Scientist: A tyrosine on one of the target's helices sits in the middle of this site, with several binder residues gathered around it. The target is a bacterial chemotaxis phosphatase CheX-like domain-containing protein, and the binder is a nanobody.

Target sequence: MSDSQREFMQQVSKVIVETVCSTVNTLFSIPLKSEEVAGIDKICDSDFICLVRLHDGEETATVRYGFEYSLMRRLVTAVYSEEMANDKAVLQDAGSEVANIVTGKVKEFINAQGHNLTADIPATIEGPFNEEEHDQTIDLIFYNAEDHLVVDVELGFSGADKSAAR

Starting nanobody: QVQLQESGGGLVQAGGSLRLSCAASGRGVNAYAMAWFRQTPGKEREFVAAIALEKGFTLYADSVKGRLTISRGNAKNTVSLQMNVLKPDDTAVYYCAAKSSPFSPDFDYWGQGTQVTVSS

Here is the predicted structure of the unmutated complex.
């Protein structure tokens, strides 16, 4: 992996960390710590996954969000009501909205480097999950004493700043 | 004292559209979140859609996803519900609700409701 590609991946990771922590803490008053983990399939332990694909023909990226129902129950209760938090479909929709917010910021950052990615609508997936690791994978875990949230990203392209070549 | 006022209900044919509006008013009102619920006679009230007003976070019931859209209105403490591709099963009294504090476990204030009738 080139130094410029390594720097790009670090910048994408930073955007994800900042956006997840800001979204969850600011919107729901749930502070999280983050840790980058290598070669770990922690997302397969999640209660459900929200998946967002970014694409522009040949360039693709996949961002996956592994959620626990216990965390989503706390989020929906904090913003809306305990009654709503008893509805599994509502909890999954809350996960999709978090996925939209975070992936939107990731897309903005990547496109600012000269790319032209479009995001698909999030898909909600329940296991079992099969994965292959790639060299351009970011794996992040967010946590506190009670909660976990996993985010991983697979990039199918080199992210070096294309705007500088013009 | 906070009061909620719904508007925009009425009769529409299946496949048609309606837009509901709701405004929260009162001294010092600053709704944290607003929502739509609906109720058919003989059934329990059910959640339709909700929005956290300052932050824009939205949620939908599975039965209305893709057809109904909640959004912030032009004025402070207002929401609208754009209802498209309406079905007879959407016939109900639609209630607006507001949550004035993030620390309350439930919505604090409720409107009187507006009738939506979808004919086949």
């Amino acid at each position: 992996m080139s130094d410029s590609q390594r720097e790009f991946m670090q910048q994408v990771s930073k955007v994800i960390v900042e956006t997840v922590c800001s979204t969850v803490n600011t919107l729901f008053s749930i502070p999280l710590k983050s840790e980058e983990v290598a070669g770990i399939d922690k997302i397969c332990d999640s209660d459900f996954i929200c998946l967002v694909r970014l694409h522009d023909g040949e360039e693709t990226a996949t961002v996956r969000y592994g959620f626990e129902y216990s965390l989503m129950r706390r989020l929906v209760t904090a913003v809306y009501s305990e009654e709503m938090a008893n509805d599994k479909a509502v909890l999954q929709d809350a996960g999709s909205e978090v996925a939209n917010i975070v992936t939107g910021k990731v897309k903005e950052f990547i496109n600012a480097q000269g790319h032209n990615l479009t995001a698909d609508i999030p898909a909600t997936i329940e296991g079992p999950f099969n994965e292959e690791e790639h060299d351009q994978t970011i794996d992040l875990i967010f946590y506190n004493a009670e909660d976990h949230l996993v985010v991983d990203v697979e990039l199918g392209f080199s992210g070096a700043d294309k705007s500088a070549a013009r | 004292q906070v009061q909620l006022q719904e508007s925009g209900g009425g009769l529409v044919q299946a496949g048609g559209s309606l837009r509901l509006s709701c405004a929260a008013s009162g001294r010092g009102v600053n709704a944290y979140a607003m929502a739509w619920f609906r109720q058919t006679p003989g059934k329990e009230r059910e959640f339709v859609a909700a929005i956290a007003l300052e932050k824009g976070f939205t949620l939908y019931a599975d039965s209305v996803k893709g057809r109904l859209t909640i959004s912030r209105g032009n004025a402070k403490n207002t929401v609208s519900l754009q209802m498209n591709v309406l079905k007879p099963d959407d016939t109900a009294v639609y209630y607006c609700a507001a949550k004035s504090s993030p620390f309350s476990p439930d919505f604090d204030y409720w409107g009187q409701g507006t009738q939506v009738t979808v004919s086949s």

Colleague: That is the target's Tyr80, numbering sequentially along each chain rather than by an antibody scheme. All structures and binding changes here are computed, not measured in a lab.

Scientist: What does K55L do in CDR2?

Colleague: It is expected to leave affinity about the same. Lysine and leucine both rest against the target's Leu27, so the positive charge seems dispensable. The starting design remains the baseline.

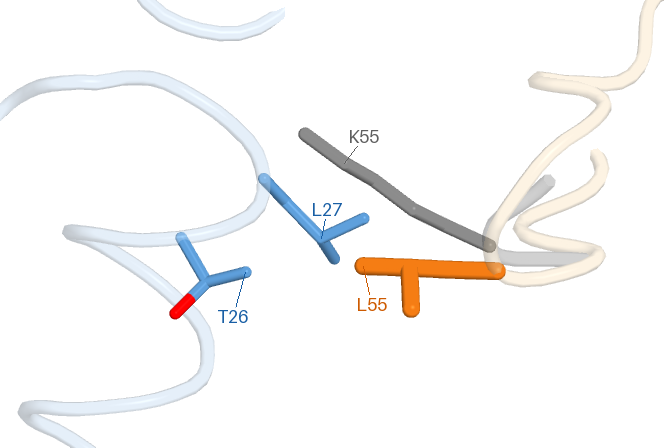
K55L beside target Thr26 and Leu27, with the old side chain gray, the new one orange and target residues blue. Only one of the repeated predictions is pictured each time, with dashes for its possible hydrogen bonds; the text counts only contacts that most of the models share.

Scientist: And A33T, in CDR1?

Colleague: That is expected to reduce affinity sharply. The binder's Ala33 lies against target Tyr80, and the mutant has no reliable predicted placement. A branched side chain may not fit so near the ring.

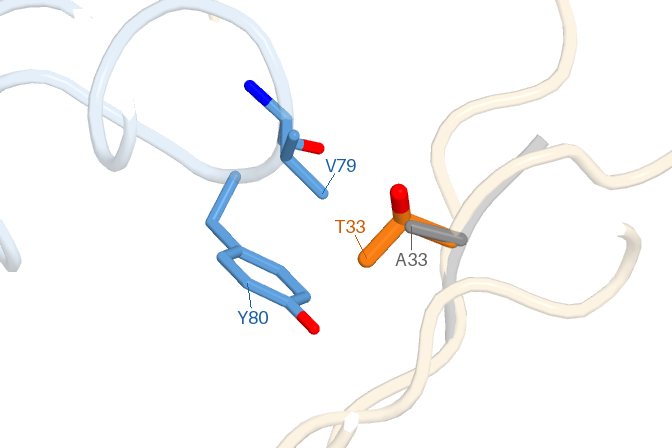
A33T laid onto the earlier pose, near target Val79 and Tyr80.

Scientist: What about Y32W/P102L/D106T?

Colleague: A large reduction in affinity is expected. The binder's Tyr32 hydrogen-bonds to the target's Leu27 backbone and touches Val79, while its Pro102 grazes target Ala78 and its Asp106 meets target Ser81. The mutant's position is uncertain, and no single change can be blamed.

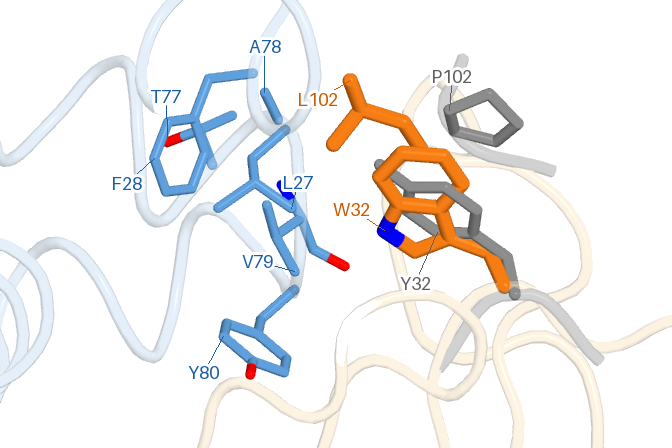
Y32W and P102L laid onto the earlier pose, near target Leu27, Phe28 and Thr77 through Tyr80.

Scientist: How does I51L/K99H/F107M fare?

Colleague: It too is expected to reduce affinity greatly, and it finds no dependable fit. The binder's Ile51 only brushes target Tyr80, but its Lys99 hydrogen-bonds to the target backbone at Thr77, Ala78 and Tyr80, and its Phe107 presses on Tyr80. Either of those losses could matter.

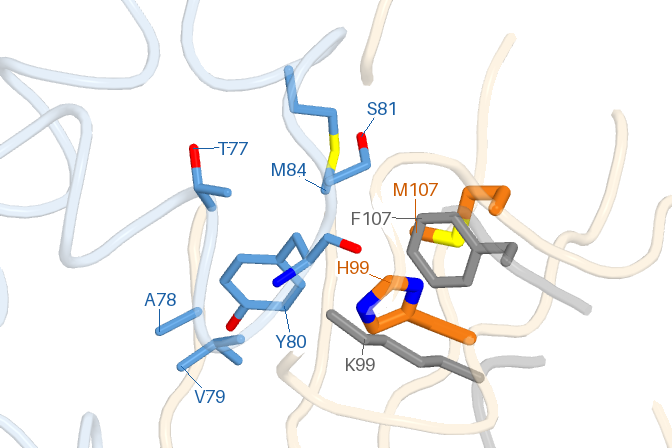
K99H and F107M near target Thr77 through Ser81 and Met84.

Scientist: What happens with L59M?

Colleague: Affinity is expected to fall. In CDR2, Leu59 nestles among the target's Val76, Tyr80, Asp93 and Ala94. Methionine leaves the complex poorly defined, perhaps because a flexible chain fills that space less well than a branched one.

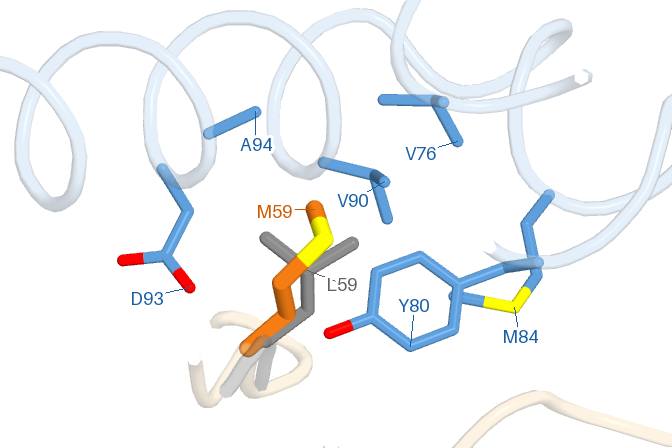
L59M among target Val76, Tyr80, Met84, Val90, Asp93 and Ala94.

Scientist: And F57W, nearby?

Colleague: This change is expected to reduce affinity severely. The binder's Phe57 sits in a largely hydrophobic pocket lined by target Phe28, Tyr80, Ala94, Glu97, Val98 and Ile101. The mutant cannot be placed with confidence, which suggests tryptophan is too big.

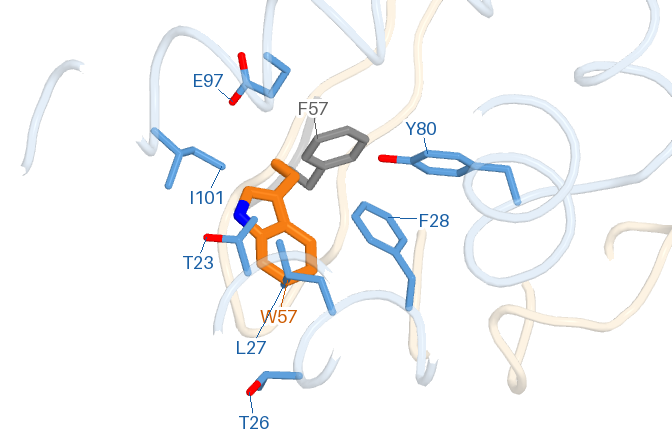
F57W laid onto the earlier pose, near target Leu27, Phe28, Tyr80, Glu97 and Ile101.

Scientist: What does F107H do?

Colleague: A steep drop in affinity is expected. Phe107 in CDR3 covers the target's Tyr80, Ser81 and Met84, and with histidine no clear binding mode emerges. A smaller, more polar ring probably suits this greasy patch poorly.

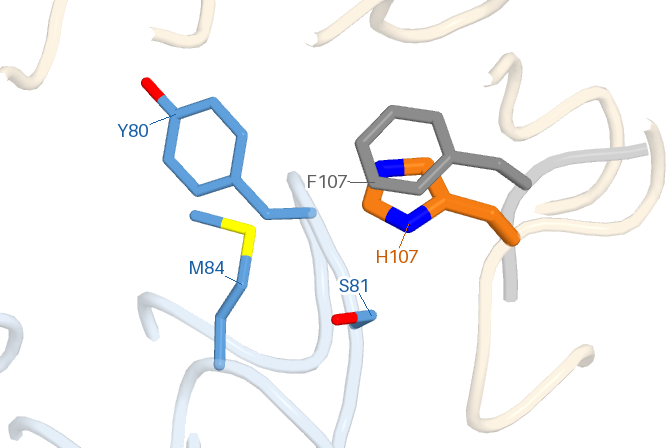
F107H beside target Tyr80, Ser81 and Met84.

Scientist: And F103G, in the same loop?

Colleague: That is expected to enhance affinity greatly, and it becomes the baseline. The binder's Phe103 has no lasting target contact, whereas Gly103 forms a main-chain hydrogen bond with the backbone of target Ala78. Glycine's small size and freedom plausibly let the loop settle against the helix. The binder's Lys55 also picks up target Thr26.

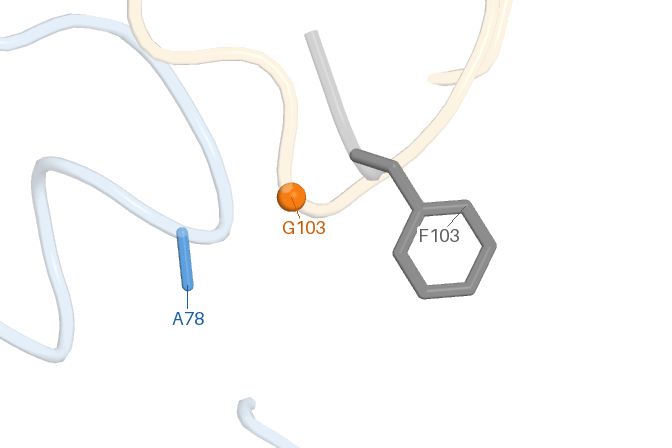
F103G near target Ala78.

Scientist: What about D106G?

Colleague: Essentially no shift in affinity is expected, so the baseline stays. The binder's Asp106 now only skims the target's Tyr80, Ser81 and Glu82, and glycine still skims the first two. The side chain apparently contributes little.

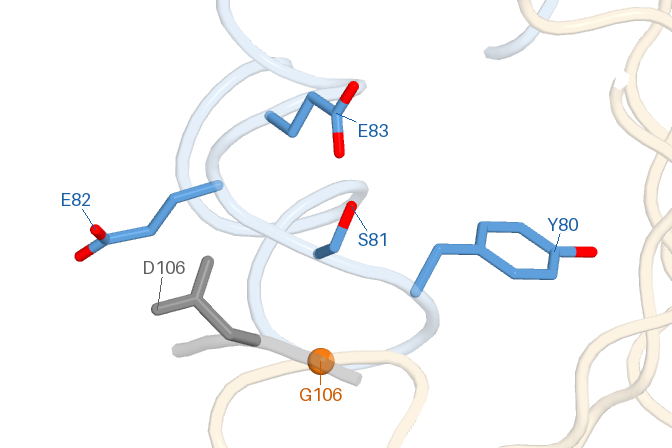
D106G near target Tyr80, Ser81, Glu82 and Glu83.

Scientist: How does A50L do in CDR2?

Colleague: It is expected to reduce affinity. Alanine touches target Tyr80, and leucine reaches Val79 too, but the nanobody shifts. Its Phe47 trades target Met84 for Tyr80, its Ala33 leaves Tyr80, and its Arg45 loses a salt bridge with target Glu83. New contacts with the target's Ser22 and Thr26 seem not to compensate.

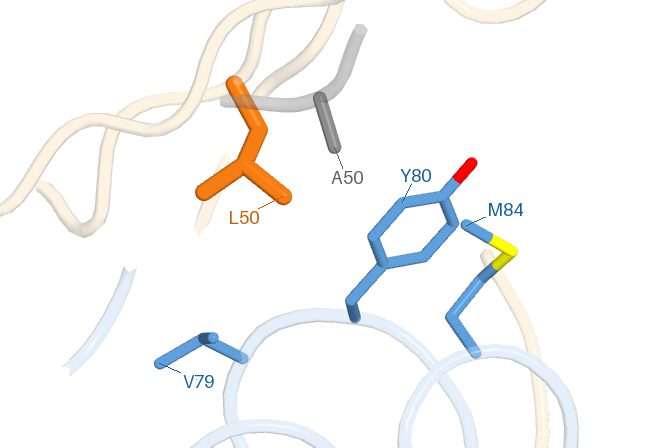
A50L beside target Val79, Tyr80 and Met84.

Scientist: And F57W/G103Q/P105F?

Colleague: Together they are expected to reduce affinity drastically, with no trustworthy arrangement predicted. They alter the binder's pocket-filling Phe57, its Gly103 at target Ala78, and its Pro105, whose backbone bonds to target Glu82. F57W alone is already costly in the starting design, so the other two cannot be judged.

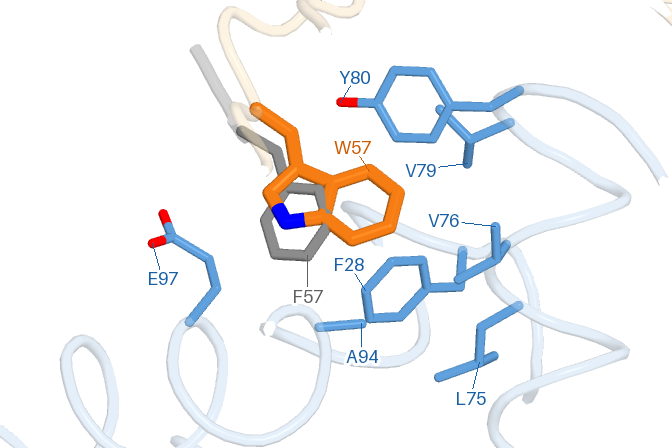
F57W among target Phe28, Leu75, Val76, Val79, Tyr80, Ala94 and Glu97.

Scientist: What comes of A33G/A52G/G103N?

Colleague: Expect a large loss of affinity, and an unresolved placement. In the baseline, the binder's Ala33 touches target Tyr80, its Ala52 backbone bonds to that tyrosine, and its Gly103 bonds to target Ala78. The new glycines may loosen the loops, or asparagine may disturb CDR3; these effects cannot be separated.

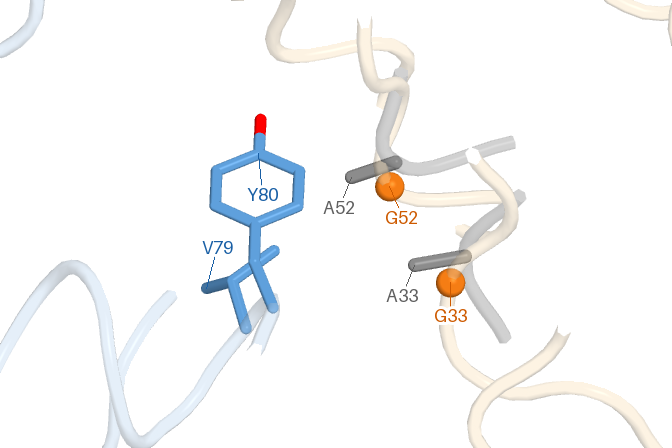
A52G and A33G near target Val79 and Tyr80.

Scientist: And K99V?

Colleague: By itself it is expected to reduce affinity heavily, and the binding position becomes doubtful. The binder's Lys99 reaches the backbone of target Thr77, Ala78 and Tyr80, near the helix end, where exposed carbonyls typically welcome a positive charge. Valine has neither the reach nor a side-chain hydrogen-bond donor.

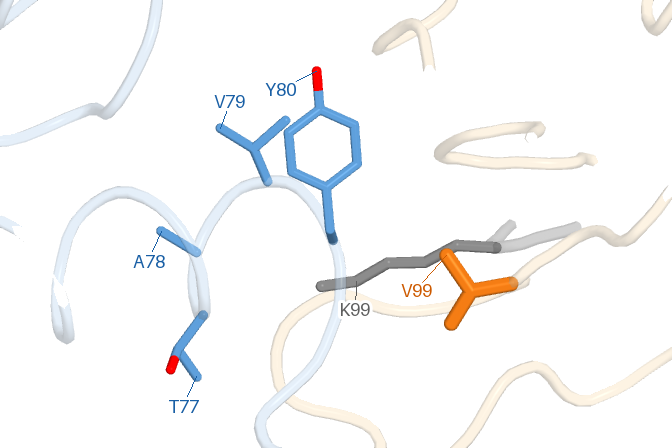
K99V near target Thr77, Ala78, Val79 and Tyr80.

Scientist: What does S104G do in CDR3?

Colleague: It is expected to enhance affinity, and joins the baseline. Serine grazes the target's Thr77 and Tyr80, and glycine adds only a faint touch on Ala78. Those contacts hardly explain the gain; the loop may simply bend more easily.

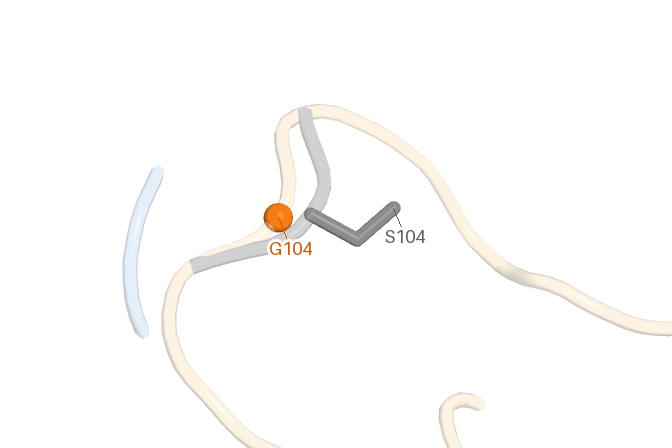
S104G, with no target residue close enough to be drawn.

Scientist: How about A50L/K55I/D106G?

Colleague: The combination is expected to enhance affinity, and all three changes enter the baseline. The binder's Ile55 adds target Thr23 to Thr26 and Leu27, its Leu50 trades target Met84 for Val79 while keeping Tyr80, and position 106 stays peripheral. The nanobody shifts again, gaining contact with target Ala78 through Tyr32 and losing the salt bridge to target Glu83. A50L alone is unfavorable on an earlier baseline, so context seems to matter, and no one change earns the credit.

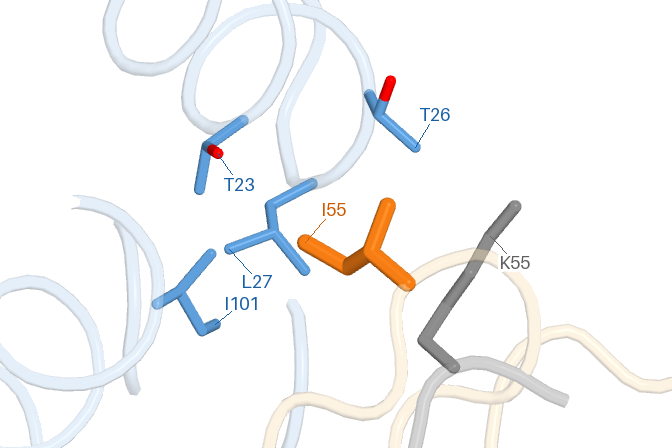
K55I beside target Thr23, Thr26, Leu27 and Ile101.

Scientist: And I55F from there?

Colleague: Reduced affinity is expected. Phenylalanine keeps the target's Thr23 and Thr26 and reaches Ser22, but loses Leu27. Lysine, leucine and isoleucine all touch that leucine, so the ring probably gives up a useful hydrophobic contact.

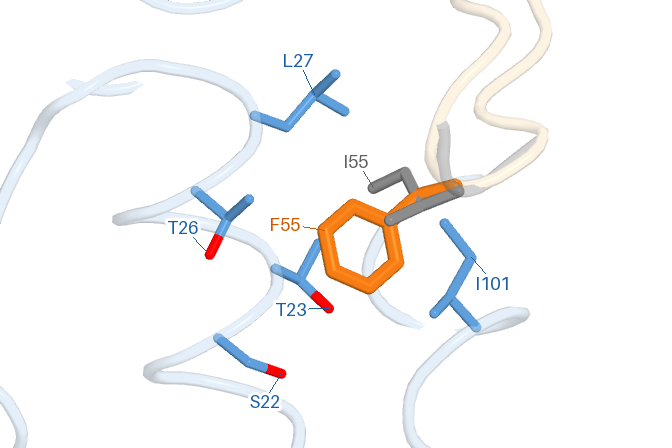
I55F near target Ser22, Thr23, Thr26, Leu27 and Ile101.

Scientist: What about T58S, in CDR2?

Colleague: Affinity is expected to hold steady, and the baseline keeps threonine. Both residues hydrogen-bond to target Glu97 through backbone and side chain, so the methyl group appears unimportant.

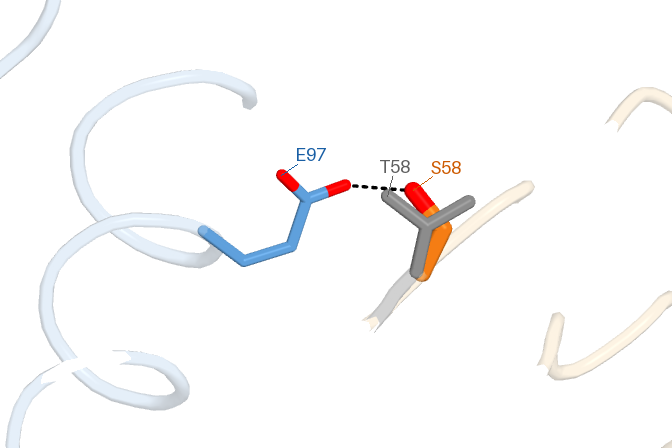
T58S beside target Glu97.

Scientist: And G103R?

Colleague: That is expected to reduce affinity. Arginine makes no persistent contact, the main-chain bond to target Ala78 disappears, and the binder's Lys99 loses its own bond to Ala78. As with phenylalanine, a side chain here seems to keep the loop from seating.

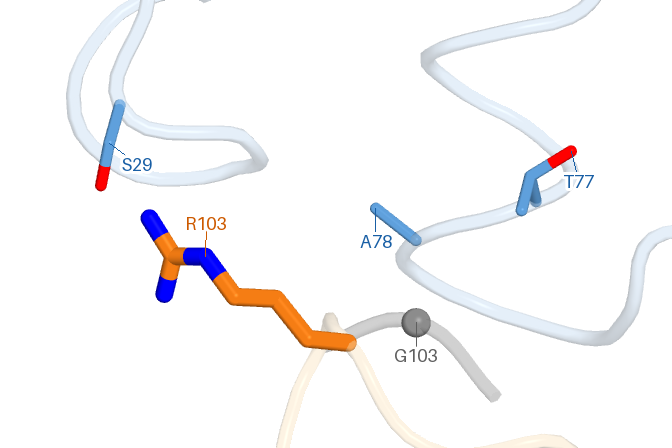
G103R near target Ser29, Thr77 and Ala78.

Scientist: Which design is best overall?

Colleague: The one carrying A50L/K55I/F103G/S104G/D106G. It has a confidently modelled interface and is expected to enhance affinity greatly over the start.

Final nanobody: QVQLQESGGGLVQAGGSLRLSCAASGRGVNAYAMAWFRQTPGKEREFVALIALEIGFTLYADSVKGRLTISRGNAKNTVSLQMNVLKPDDTAVYYCAAKSSPGGPGFDYWGQGTQVTVSS

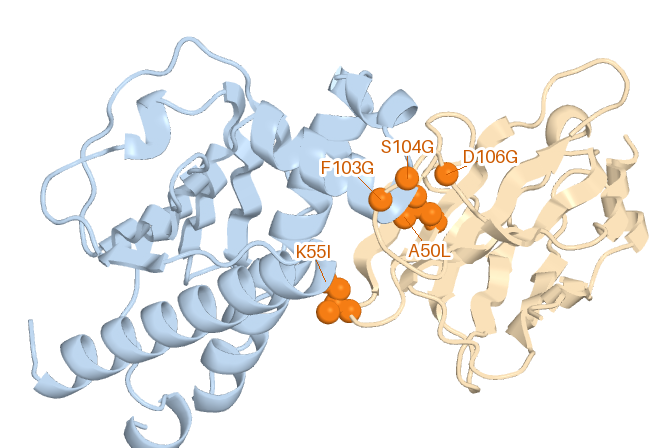
The final complex, with the target pale blue, the binder pale orange and side chains that differ from the start as orange spheres.

Scientist: So what does this target want from a binder?

Colleague: The predictions favor hydrophobic cover for the target's Val79 and Tyr80, supplied by the binder's Phe47, Leu50 and Phe107, though Leu50 is favored only alongside other changes. They favor binder Phe57 in the pocket between target Leu27 and Ile101, Leu59 against target Ala94, and a non-aromatic side chain at 55 touching target Leu27.

For polar contacts, they favor the binder's Lys99 and Gly103 bonding to the target backbone around Ala78, with glycine at 104 as well. Threonine or serine at 58 serves target Glu97, and the model retains binder Tyr32 bonded to target Leu27 and binder Lys65 paired with target Asp93.

They disfavor, in the binder, threonine at 33, phenylalanine at 55, tryptophan at 57, methionine at 59, valine at 99, bulky residues at 103 and histidine at 107.